The site addressed here, on the Gfo/Idh/MocA-like oxidoreductase N-terminal domain-containing protein from Streptomyces, combines a hydrophobic β-strand with a nearby aspartate and arginine. A binder has to cover nonpolar side chains while accommodating polar backbone groups and charges of both signs. All structures and binding outcomes here are computed predictions rather than experimental measurements.

Target sequence: MTGNPNAPLRVALVGYGLAGSVFHAPLIAATEGLTLDTVVTSNEERRAQARAEFPGVRFAASPDELWPRADELDLIVIASPTRPTSDSRRPPSRPVCR

Starting nanobody, numbered sequentially along the chain: QVQLVESGGGSVQAGGSLRLSCAASGTIDSIFQMGWFRQAPGKEREGVAALATIGGPPYYADSVKGRFTVSLDNAKNTVYLQMNSLKPEDTALYYCAAFPGILVRLDRYPGYGYWGQGTQVTVSA

Here is the predicted structure of the unmutated complex.
């Protein structure tokens, strides 16, 4: 079956905290050419919020759950705020300023 | 406002190896995927290999699997493409690309993203 080059890109949004729920998800949903297909979060409260805001949205608990579904997605957007923690192994990154 | 600088292209005989490098600078905190595309004369640009900065498996075009390896040095903000067992059909202009999201497939990409100027790879028989 042929792909439709004008069909919206199906977006998986990683994270549904403040940045994800307030900025990224509404922006994706309002952008012509994109559709919010999946929210990646293991937090049940955040899933309930996303389900209420975007009925029919799908979920994954982690990015690792997206790979078997790669055929169903087009774009992954990361809503990742800087996380201060003494336990982090990530290299320091510059603060995200808005 | 991301700049990409490719290097490592050149001429090699079939069966040889080359390593491409692409260094990113500027506002790189928003970049979540880096990778390589190529365009041979008279053909459409095609995705070759890519890596997401958050992990996950690398993407490879079927034509290069097992011969090419993409890698990322986060400390240097540099993506590499190790090209082994090169064939004449690998001859192309190779472009580094950086994206503020992660494309699941490289055959459909929107008009956003940052691109280098390209580095020529020529493989003679």
């Amino acid at each position: 079956m042929t792909g439709n080059p004008n069909a919206p890109l199906r977006v998986a949004l990683v994270g549904y905290g403040l940045a994800g729920s307030v900025f990224h998800a509404p922006l994706i949903a309002a952008t012509e050419g994109l559709t919010l297909d999946t929210v990646v979060t293991s937090n049940e409260e955040r899933r309930a919020q996303a389900r209420a805001e975007f009925p029919g949205v799908r979920f994954a608990a982690s990015p690792d759950e997206l790979w078997p579904r790669a055929d169903e997605l087009d774009l992954i957007v990361i809503a990742s705020p800087t996380r201060p923690t003494s336990d982090s192994r990530r290299p320091p990154s510059r603060p995200v300023c808005r | 406002q991301v700049q990409l600088v490719e290097s490592g292209g050149g001429s090699v005989q079939a069966g040889g190896s080359l390593r491409l490098s692409c260094a990113a600078s500027g506002t790189i905190d928003s970049i979540f995927q880096m990778g390589w595309f190529r365009q041979a004369p008279g053909k459409e640009r095609e995705g070759v290999a890519a890596l997401a900065t958050i992990g996950g498996p690398p993407y490879y075009a079927d034509s290069v699997k097992g011969r090419f390896t993409v890698s990322l040095d986060n400390a240097k903000n540099t993506v590499y493409l190790q090209m082994n067992s090169l064939k004449p059909e690998d001859t192309a202009l190779y472009y580094c690309a950086a994206f503020p999201g992660i494309l699941v497939r490289l055959d459909r990409y929107p008009g956003y993203g940052y691109w280098g100027q390209g580095t020529q790879v020529t493989v003679s028989a």

In the starting model, the binder's CDR3 runs along the target, with Ile102 and Val104 forming backbone hydrogen bonds to target Ile76 and Asp74. Binder Phe32 and Ile54 rest on target Ile78, and binder Pro57 on the target's helical Trp67. Each mutant is built from, and compared with, the best design so far, called the parent sequence. Swapped residues always belong to the binder, and their contact partners to the target.

The first mutant combines Gln33 to Ser in CDR1 with Val104 to Pro in CDR3. Gln33 has no stable contact, whereas Val104 lies against Ala70, Leu73, Asp74 and Ile76. The mutant scores level with the parent sequence and is not kept. Proline, which has no amide hydrogen, loses the bond to Asp74 and packs only against Leu73 and Asp74. The binder shifts, and new contacts from its Arg105, Arg108 and Pro110 may compensate.

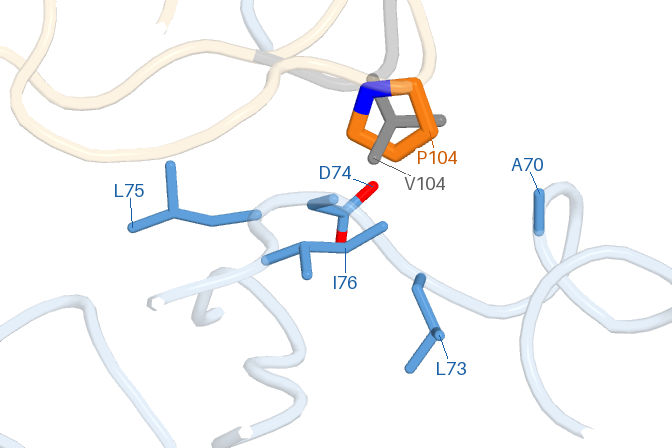
Val104 to Pro beside target Ala70 and Leu73 through Ile76, with the old side chain in gray, the new one in orange and target residues in blue. Dashes in these pictures mark polar contacts in a single prediction; the text follows the consensus of the predictions, so the two can differ.

In CDR2, Ile54 to Arg is paired with Gly56 to Arg. The isoleucine touches Ile78, and the glycine has no regular partner. The calculation disfavors the pair and finds no reliable binding mode. Two long cationic side chains may suit this nonpolar patch poorly, though their effects cannot be separated.

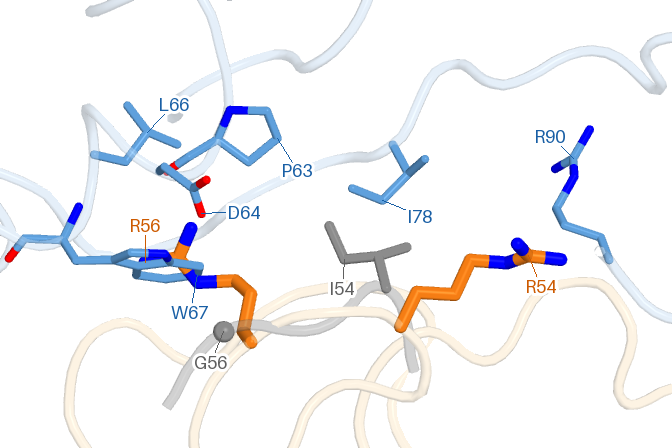
Ile54 to Arg and Gly56 to Arg, overlaid on the parent pose, near target Trp67, Ile78 and Arg90.

Asp29 to Ser changes a CDR1 residue with no lasting target contact, and the accompanying Ile54 to Val shortens a side chain resting on Ile78. This mutant is expected to be a stronger binder and becomes the parent sequence. Val54 still reaches Ile78, Ser29 remains free, and the pose moves so that binder Ile102 leaves Ile78. These contacts do not explain the gain, and neither swap can be credited alone.

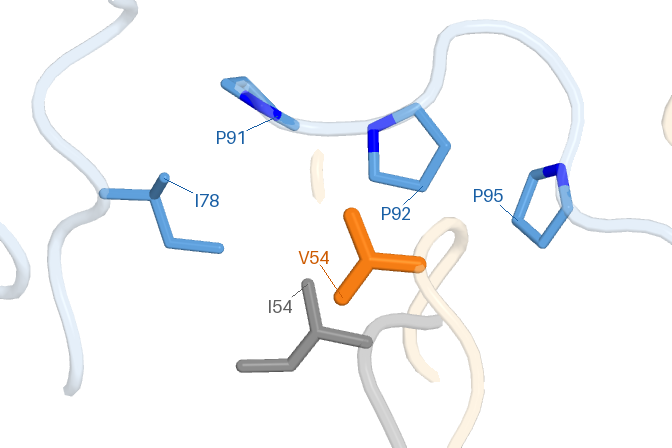
Ile54 to Val with target Ile78, Pro91, Pro92 and Pro95.

Gly101 to Val adds a side chain where CDR3 only grazes Leu75 and Ile76. The mutant scores above the parent sequence and replaces it. Val101 itself merely brushes Leu75, Ile76 and Val77, but binder Ile102 now packs against both Ile76 and Ile78, and Pro57 against Trp67, while Val54 and Pro110 lose packing. A β-branched residue may hold this segment in the extended shape needed for strand pairing.

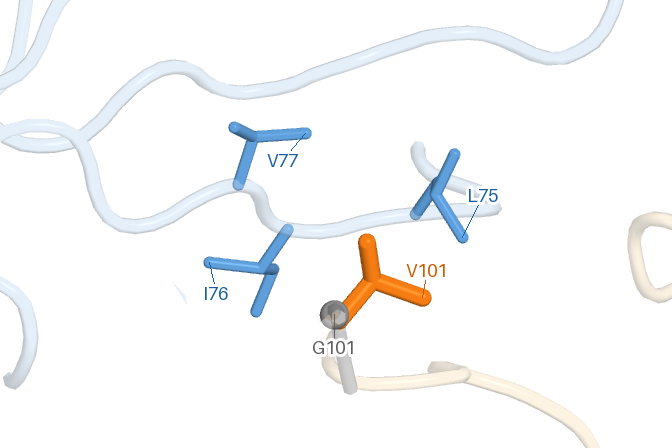
Gly101 to Val alongside target Leu75, Ile76 and Val77.

Phe32 to Met replaces the CDR1 ring that leans on Ile78. The result is expected to be a weaker binder. Methionine hardly reaches Ile78, suggesting that a flexible chain covers it less well than a broad ring.

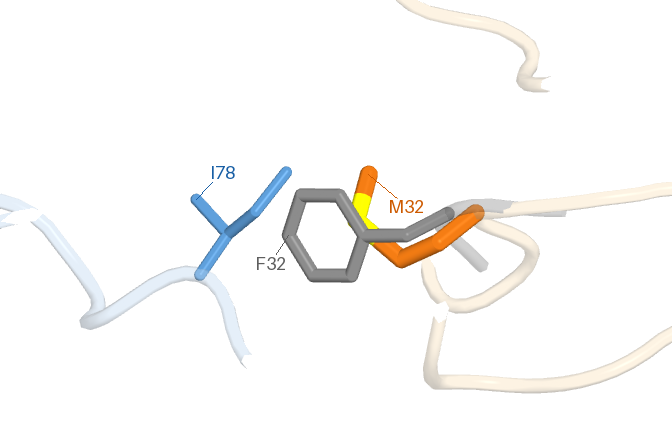
Phe32 to Met next to target Ile78.

Arg108 to Ile alters a CDR3 residue that hydrogen-bonds to the Ala7 backbone, lies against Leu9 and forms a salt bridge with Asp74. The calculation has no real preference, so the parent sequence stays. Isoleucine retains only the Leu9 contact, and the pose shifts with a few losses elsewhere in CDR3. The arginine's polar contacts apparently contribute little net benefit.

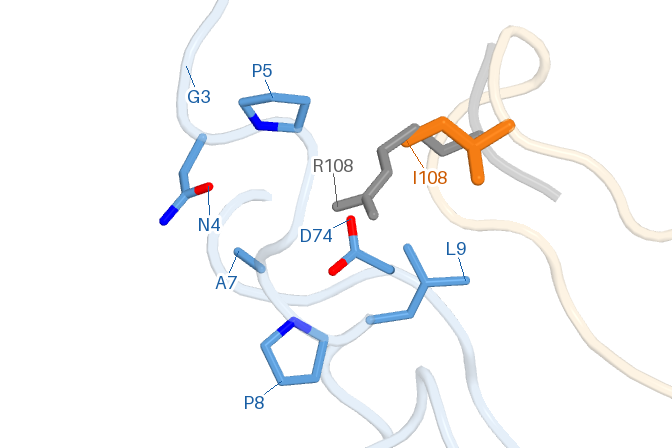
Arg108 to Ile near target Ala7, Leu9 and Asp74.

Val101 to Pro revisits the position that lightly touches Leu75, Ile76 and Val77. This mutant scores far below the parent sequence, and its placement on the target is uncertain. Proline's ring probably distorts the backbone just ahead of the bond between binder Ile102 and target Ile76.

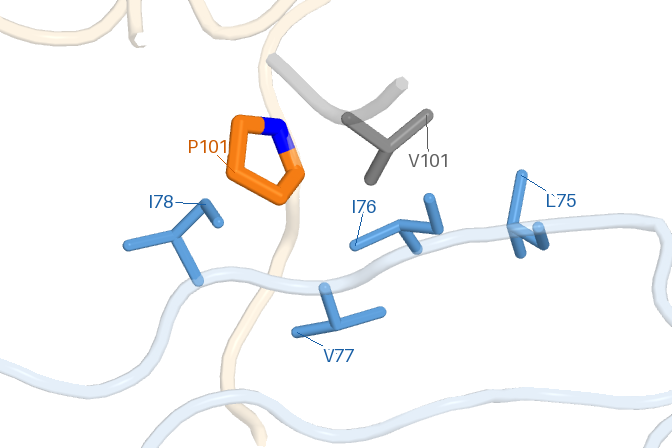
Val101 to Pro, overlaid on the parent pose, beside target Leu75 through Ile78.

Ile102 to Leu moves a methyl branch in the residue that bonds to the Ile76 backbone and packs against Ile76 and Ile78. The swap is strongly disfavored by the calculation. Leucine keeps all these contacts, but binder Pro57 leaves Trp67, Arg105 loses its bond to Leu73, and Arg108 approaches both Asp74 and the like-charged Arg10. Side-chain shape at position 102 may govern how the surrounding loops settle.

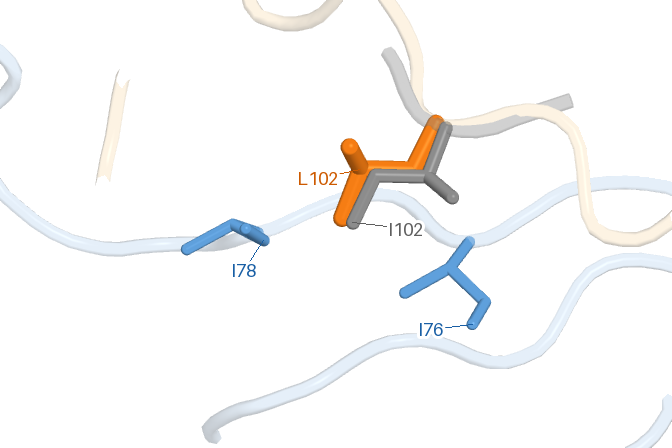
Ile102 to Leu against target Ile76 and Ile78.

Ile102 to Trp puts an indole at the same contact with Ile76 and Ile78. A much weaker binder is expected, and no dependable pose emerges. The ring is probably too large for the space beside the target strand.

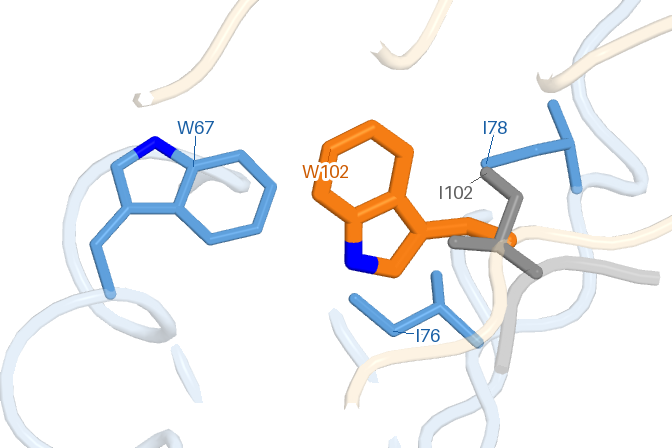
Ile102 to Trp with target Trp67, Ile76 and Ile78.

Phe32 to Leu exchanges the aromatic partner of Ile78 for a branched aliphatic one. The mutant scores below the parent sequence. Leucine does pack against Ile78, but the binder shifts and its Ile102 loses that contact. As with methionine, hydrophobicity alone seems not to replace the ring.

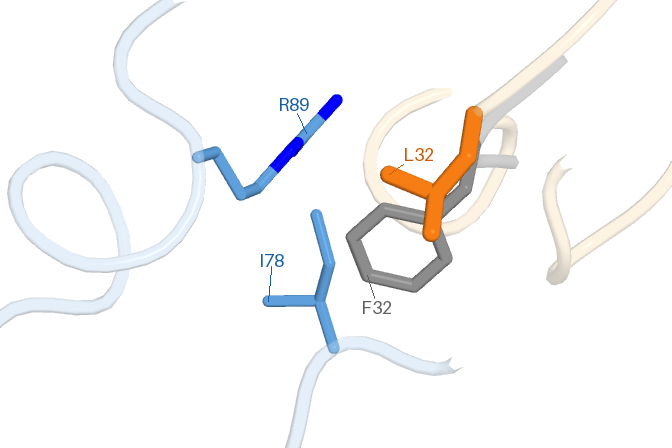
Phe32 to Leu near target Ile78 and Arg89.

The next mutant carries Gly55 to Asp in CDR2 and Arg105 to Tyr in CDR3. Gly55 skims Trp67, while Arg105 forms a salt bridge with Asp74, bonds to the backbones of Ala70 and Leu73, and sits close to Arg10. Predicted binding is essentially unchanged, and neither swap is kept. Asp55 still skims Trp67, Tyr105 packs against Asp71 and bonds to its backbone, and binder Val104 and Pro110 lose some packing. The new contacts and relief from Arg10 repulsion may offset the lost salt bridge.

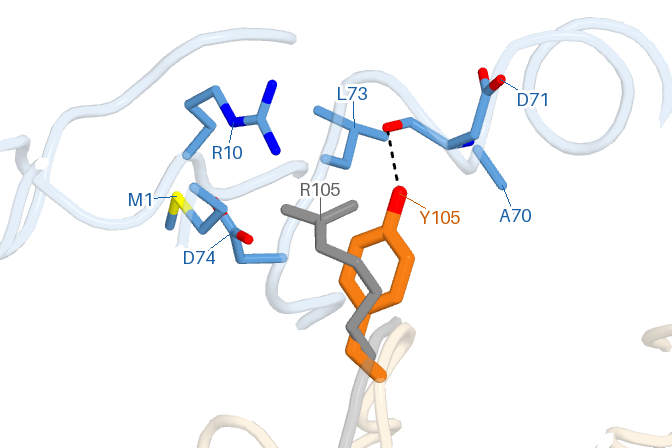
Arg105 to Tyr among target Arg10, Ala70, Asp71, Leu73 and Asp74.

Val104 to Pro returns, now with Asp107 to Pro. In this parent, Val104 touches Ala70 and Leu73 through Ile76 and bonds to the Asp74 backbone, while Asp107 touches Thr2. The calculation disfavors the combination. Pro104 keeps the packing without the hydrogen bond, Pro107 has no stable partner, and in the shifted pose binder Arg108 leaves Ala7, Leu9 and Asp74. Since Pro104 was tolerated in another combination, the penalty may arise from Pro107 or from constraining the loop twice.

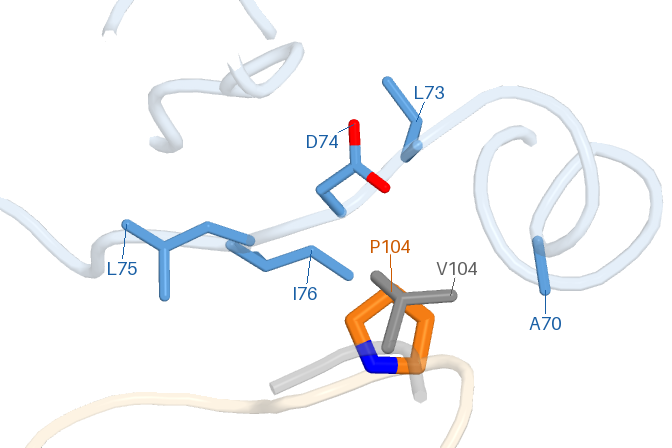
Val104 to Pro with target Ala70 and Leu73 through Ile76.

Ile102 to Thr makes the residue covering Ile76 and Ile78 smaller and more polar while preserving its β-branch. It scores far below the parent sequence. Threonine maintains the backbone bond and packing with Ile76 but no longer reaches Ile78. Branching therefore appears insufficient without isoleucine's nonpolar length.

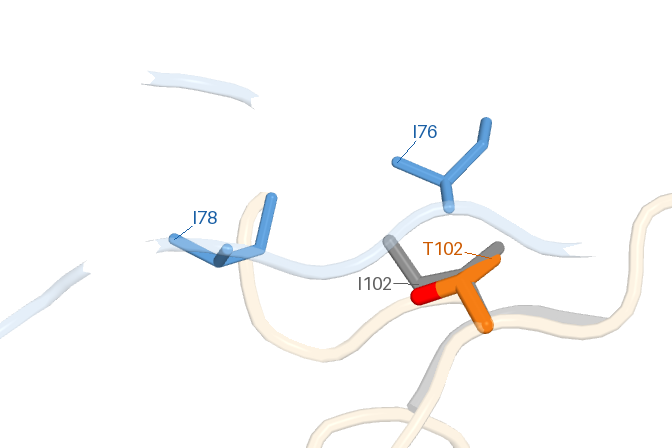
Ile102 to Thr beside target Ile76 and Ile78.

Phe32 to Gly removes the side chain resting on Ile78 altogether. This mutant is expected to be a much weaker binder. Gly32 makes no sustained contact, and although binder Val54 moves onto Ile78, Val104 and Arg105 lose their contacts with Leu75 and Leu73, respectively. The ring likely helps to seat the whole binder.

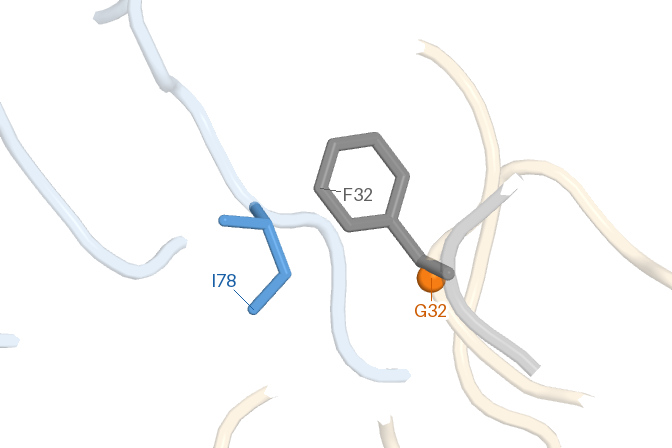
Phe32 to Gly at target Ile78.

Ile102 to Phe places a flat ring where the isoleucine meets Ile76 and Ile78. The calculation strongly disfavors it and cannot settle on a binding mode. As with tryptophan, crowding at the paired strand is a plausible cause.

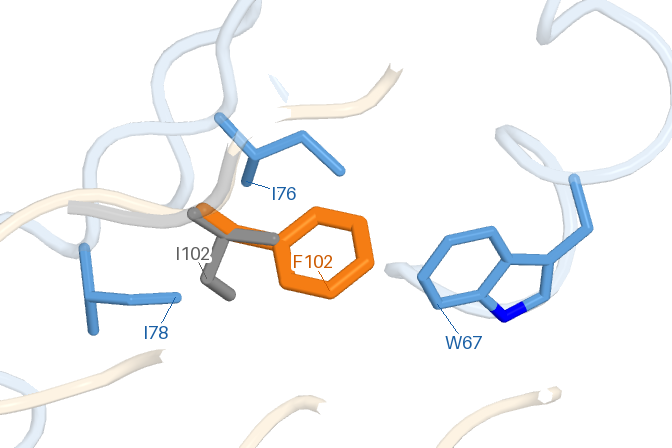
Ile102 to Phe with target Trp67, Ile76 and Ile78.

Arg108 to Pro changes the residue that engages Ala7, Leu9 and Asp74. The mutant scores above the parent sequence and is carried forward. Pro108 has no persistent target contact, and binder Val104 and Pro110 lose their packing against Leu75, so contacts do not account for the gain. Because isoleucine here was neutral, loop stiffening by proline is a likelier reason than removal of the charge.

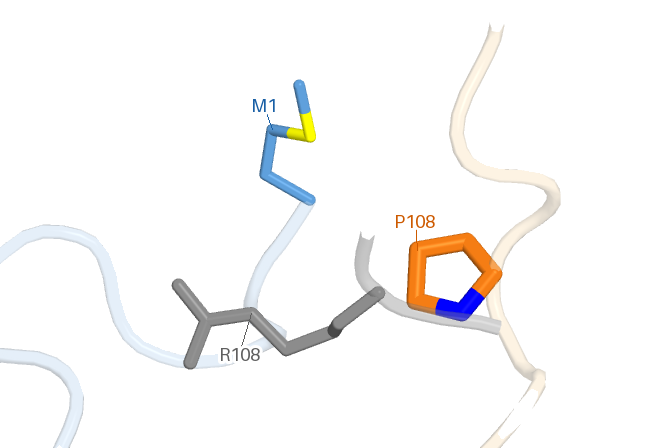
Arg108 to Pro near target Met1, with the earlier binder overlaid on the new pose.

Val104 to Trp enlarges the residue that fits against Leu73, Asp74 and Ile76 and bonds to the Asp74 backbone. A far weaker binder is predicted, with no trustworthy pose. This spot between the target's helix and strand probably accommodates a compact residue such as valine or proline, but not an indole.

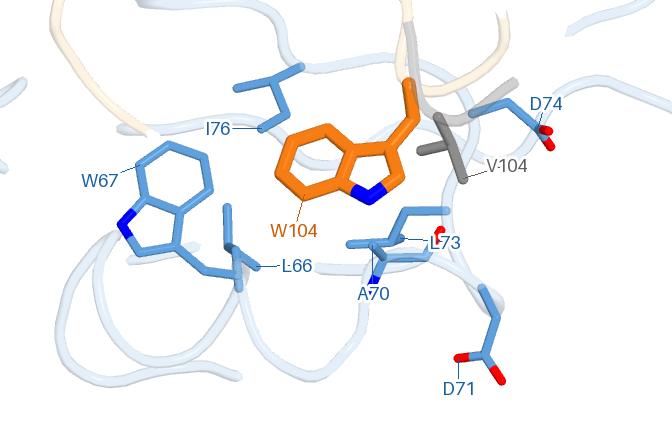
Val104 to Trp among target Trp67, Ala70, Leu73, Asp74 and Ile76.

Gly55 to Ser adds a small polar group at a glancing contact with Trp67. It scores about the same as the parent sequence, which is retained. Serine only brushes Pro63 and Trp67, consistent with a tolerant position at the rim of the interface.

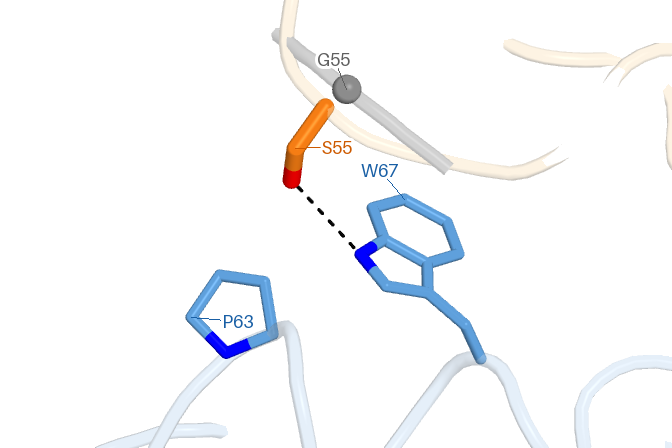
Gly55 to Ser near target Pro63 and Trp67.

Val54 to Asp and Gly56 to Ala alter residues in light contact with Ile78 and Trp67, respectively. The pair is heavily disfavored by the calculation, and the binder's position becomes unreliable. As in the double arginine mutant, the cause could be charge near Ile78, loss of glycine's backbone freedom at position 56, or both.

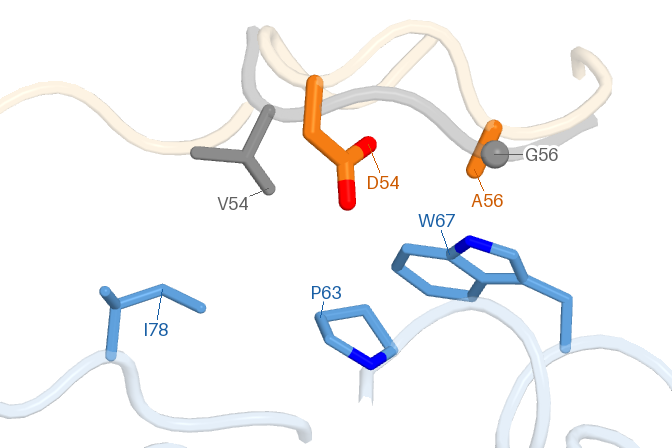
Val54 to Asp and Gly56 to Ala, overlaid on the parent pose, with target Pro63, Trp67 and Ile78.

The best design overall carries Asp29 to Ser, Ile54 to Val, Gly101 to Val and Arg108 to Pro. It scores far above the starting nanobody, and its interface is modelled with confidence.

Final sequence: QVQLVESGGGSVQAGGSLRLSCAASGTISSIFQMGWFRQAPGKEREGVAALATVGGPPYYADSVKGRFTVSLDNAKNTVYLQMNSLKPEDTALYYCAAFPVILVRLDPYPGYGYWGQGTQVTVSA

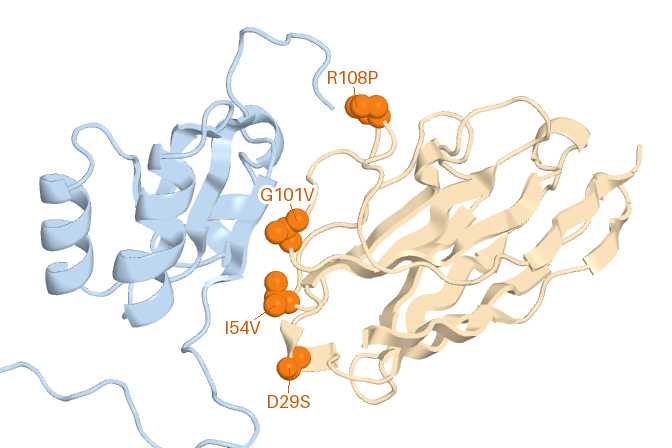
The final complex, with the target in pale blue, the binder in pale orange and the side chains that differ from the start as orange spheres.

For this target, the predictions favor a CDR3 that pairs with the backbone of Asp74 and Ile76 and presents closely fitting nonpolar side chains. Binder position 102 is the most demanding, with isoleucine far preferred to leucine, threonine or either aromatic residue tried. Position 104 suits a compact residue such as valine, and position 32 a phenylalanine over target Ile78. Binder Pro57 covers target Trp67, and Arg105 pairs with target Asp74, although that salt bridge appears replaceable. Valine at 101 and proline at 108 are favored, probably for their effects on loop shape. The predictions argue against proline at 101, bulky rings at 102 or 104, smaller side chains at 32, and charge at 54 combined with loss of Gly56.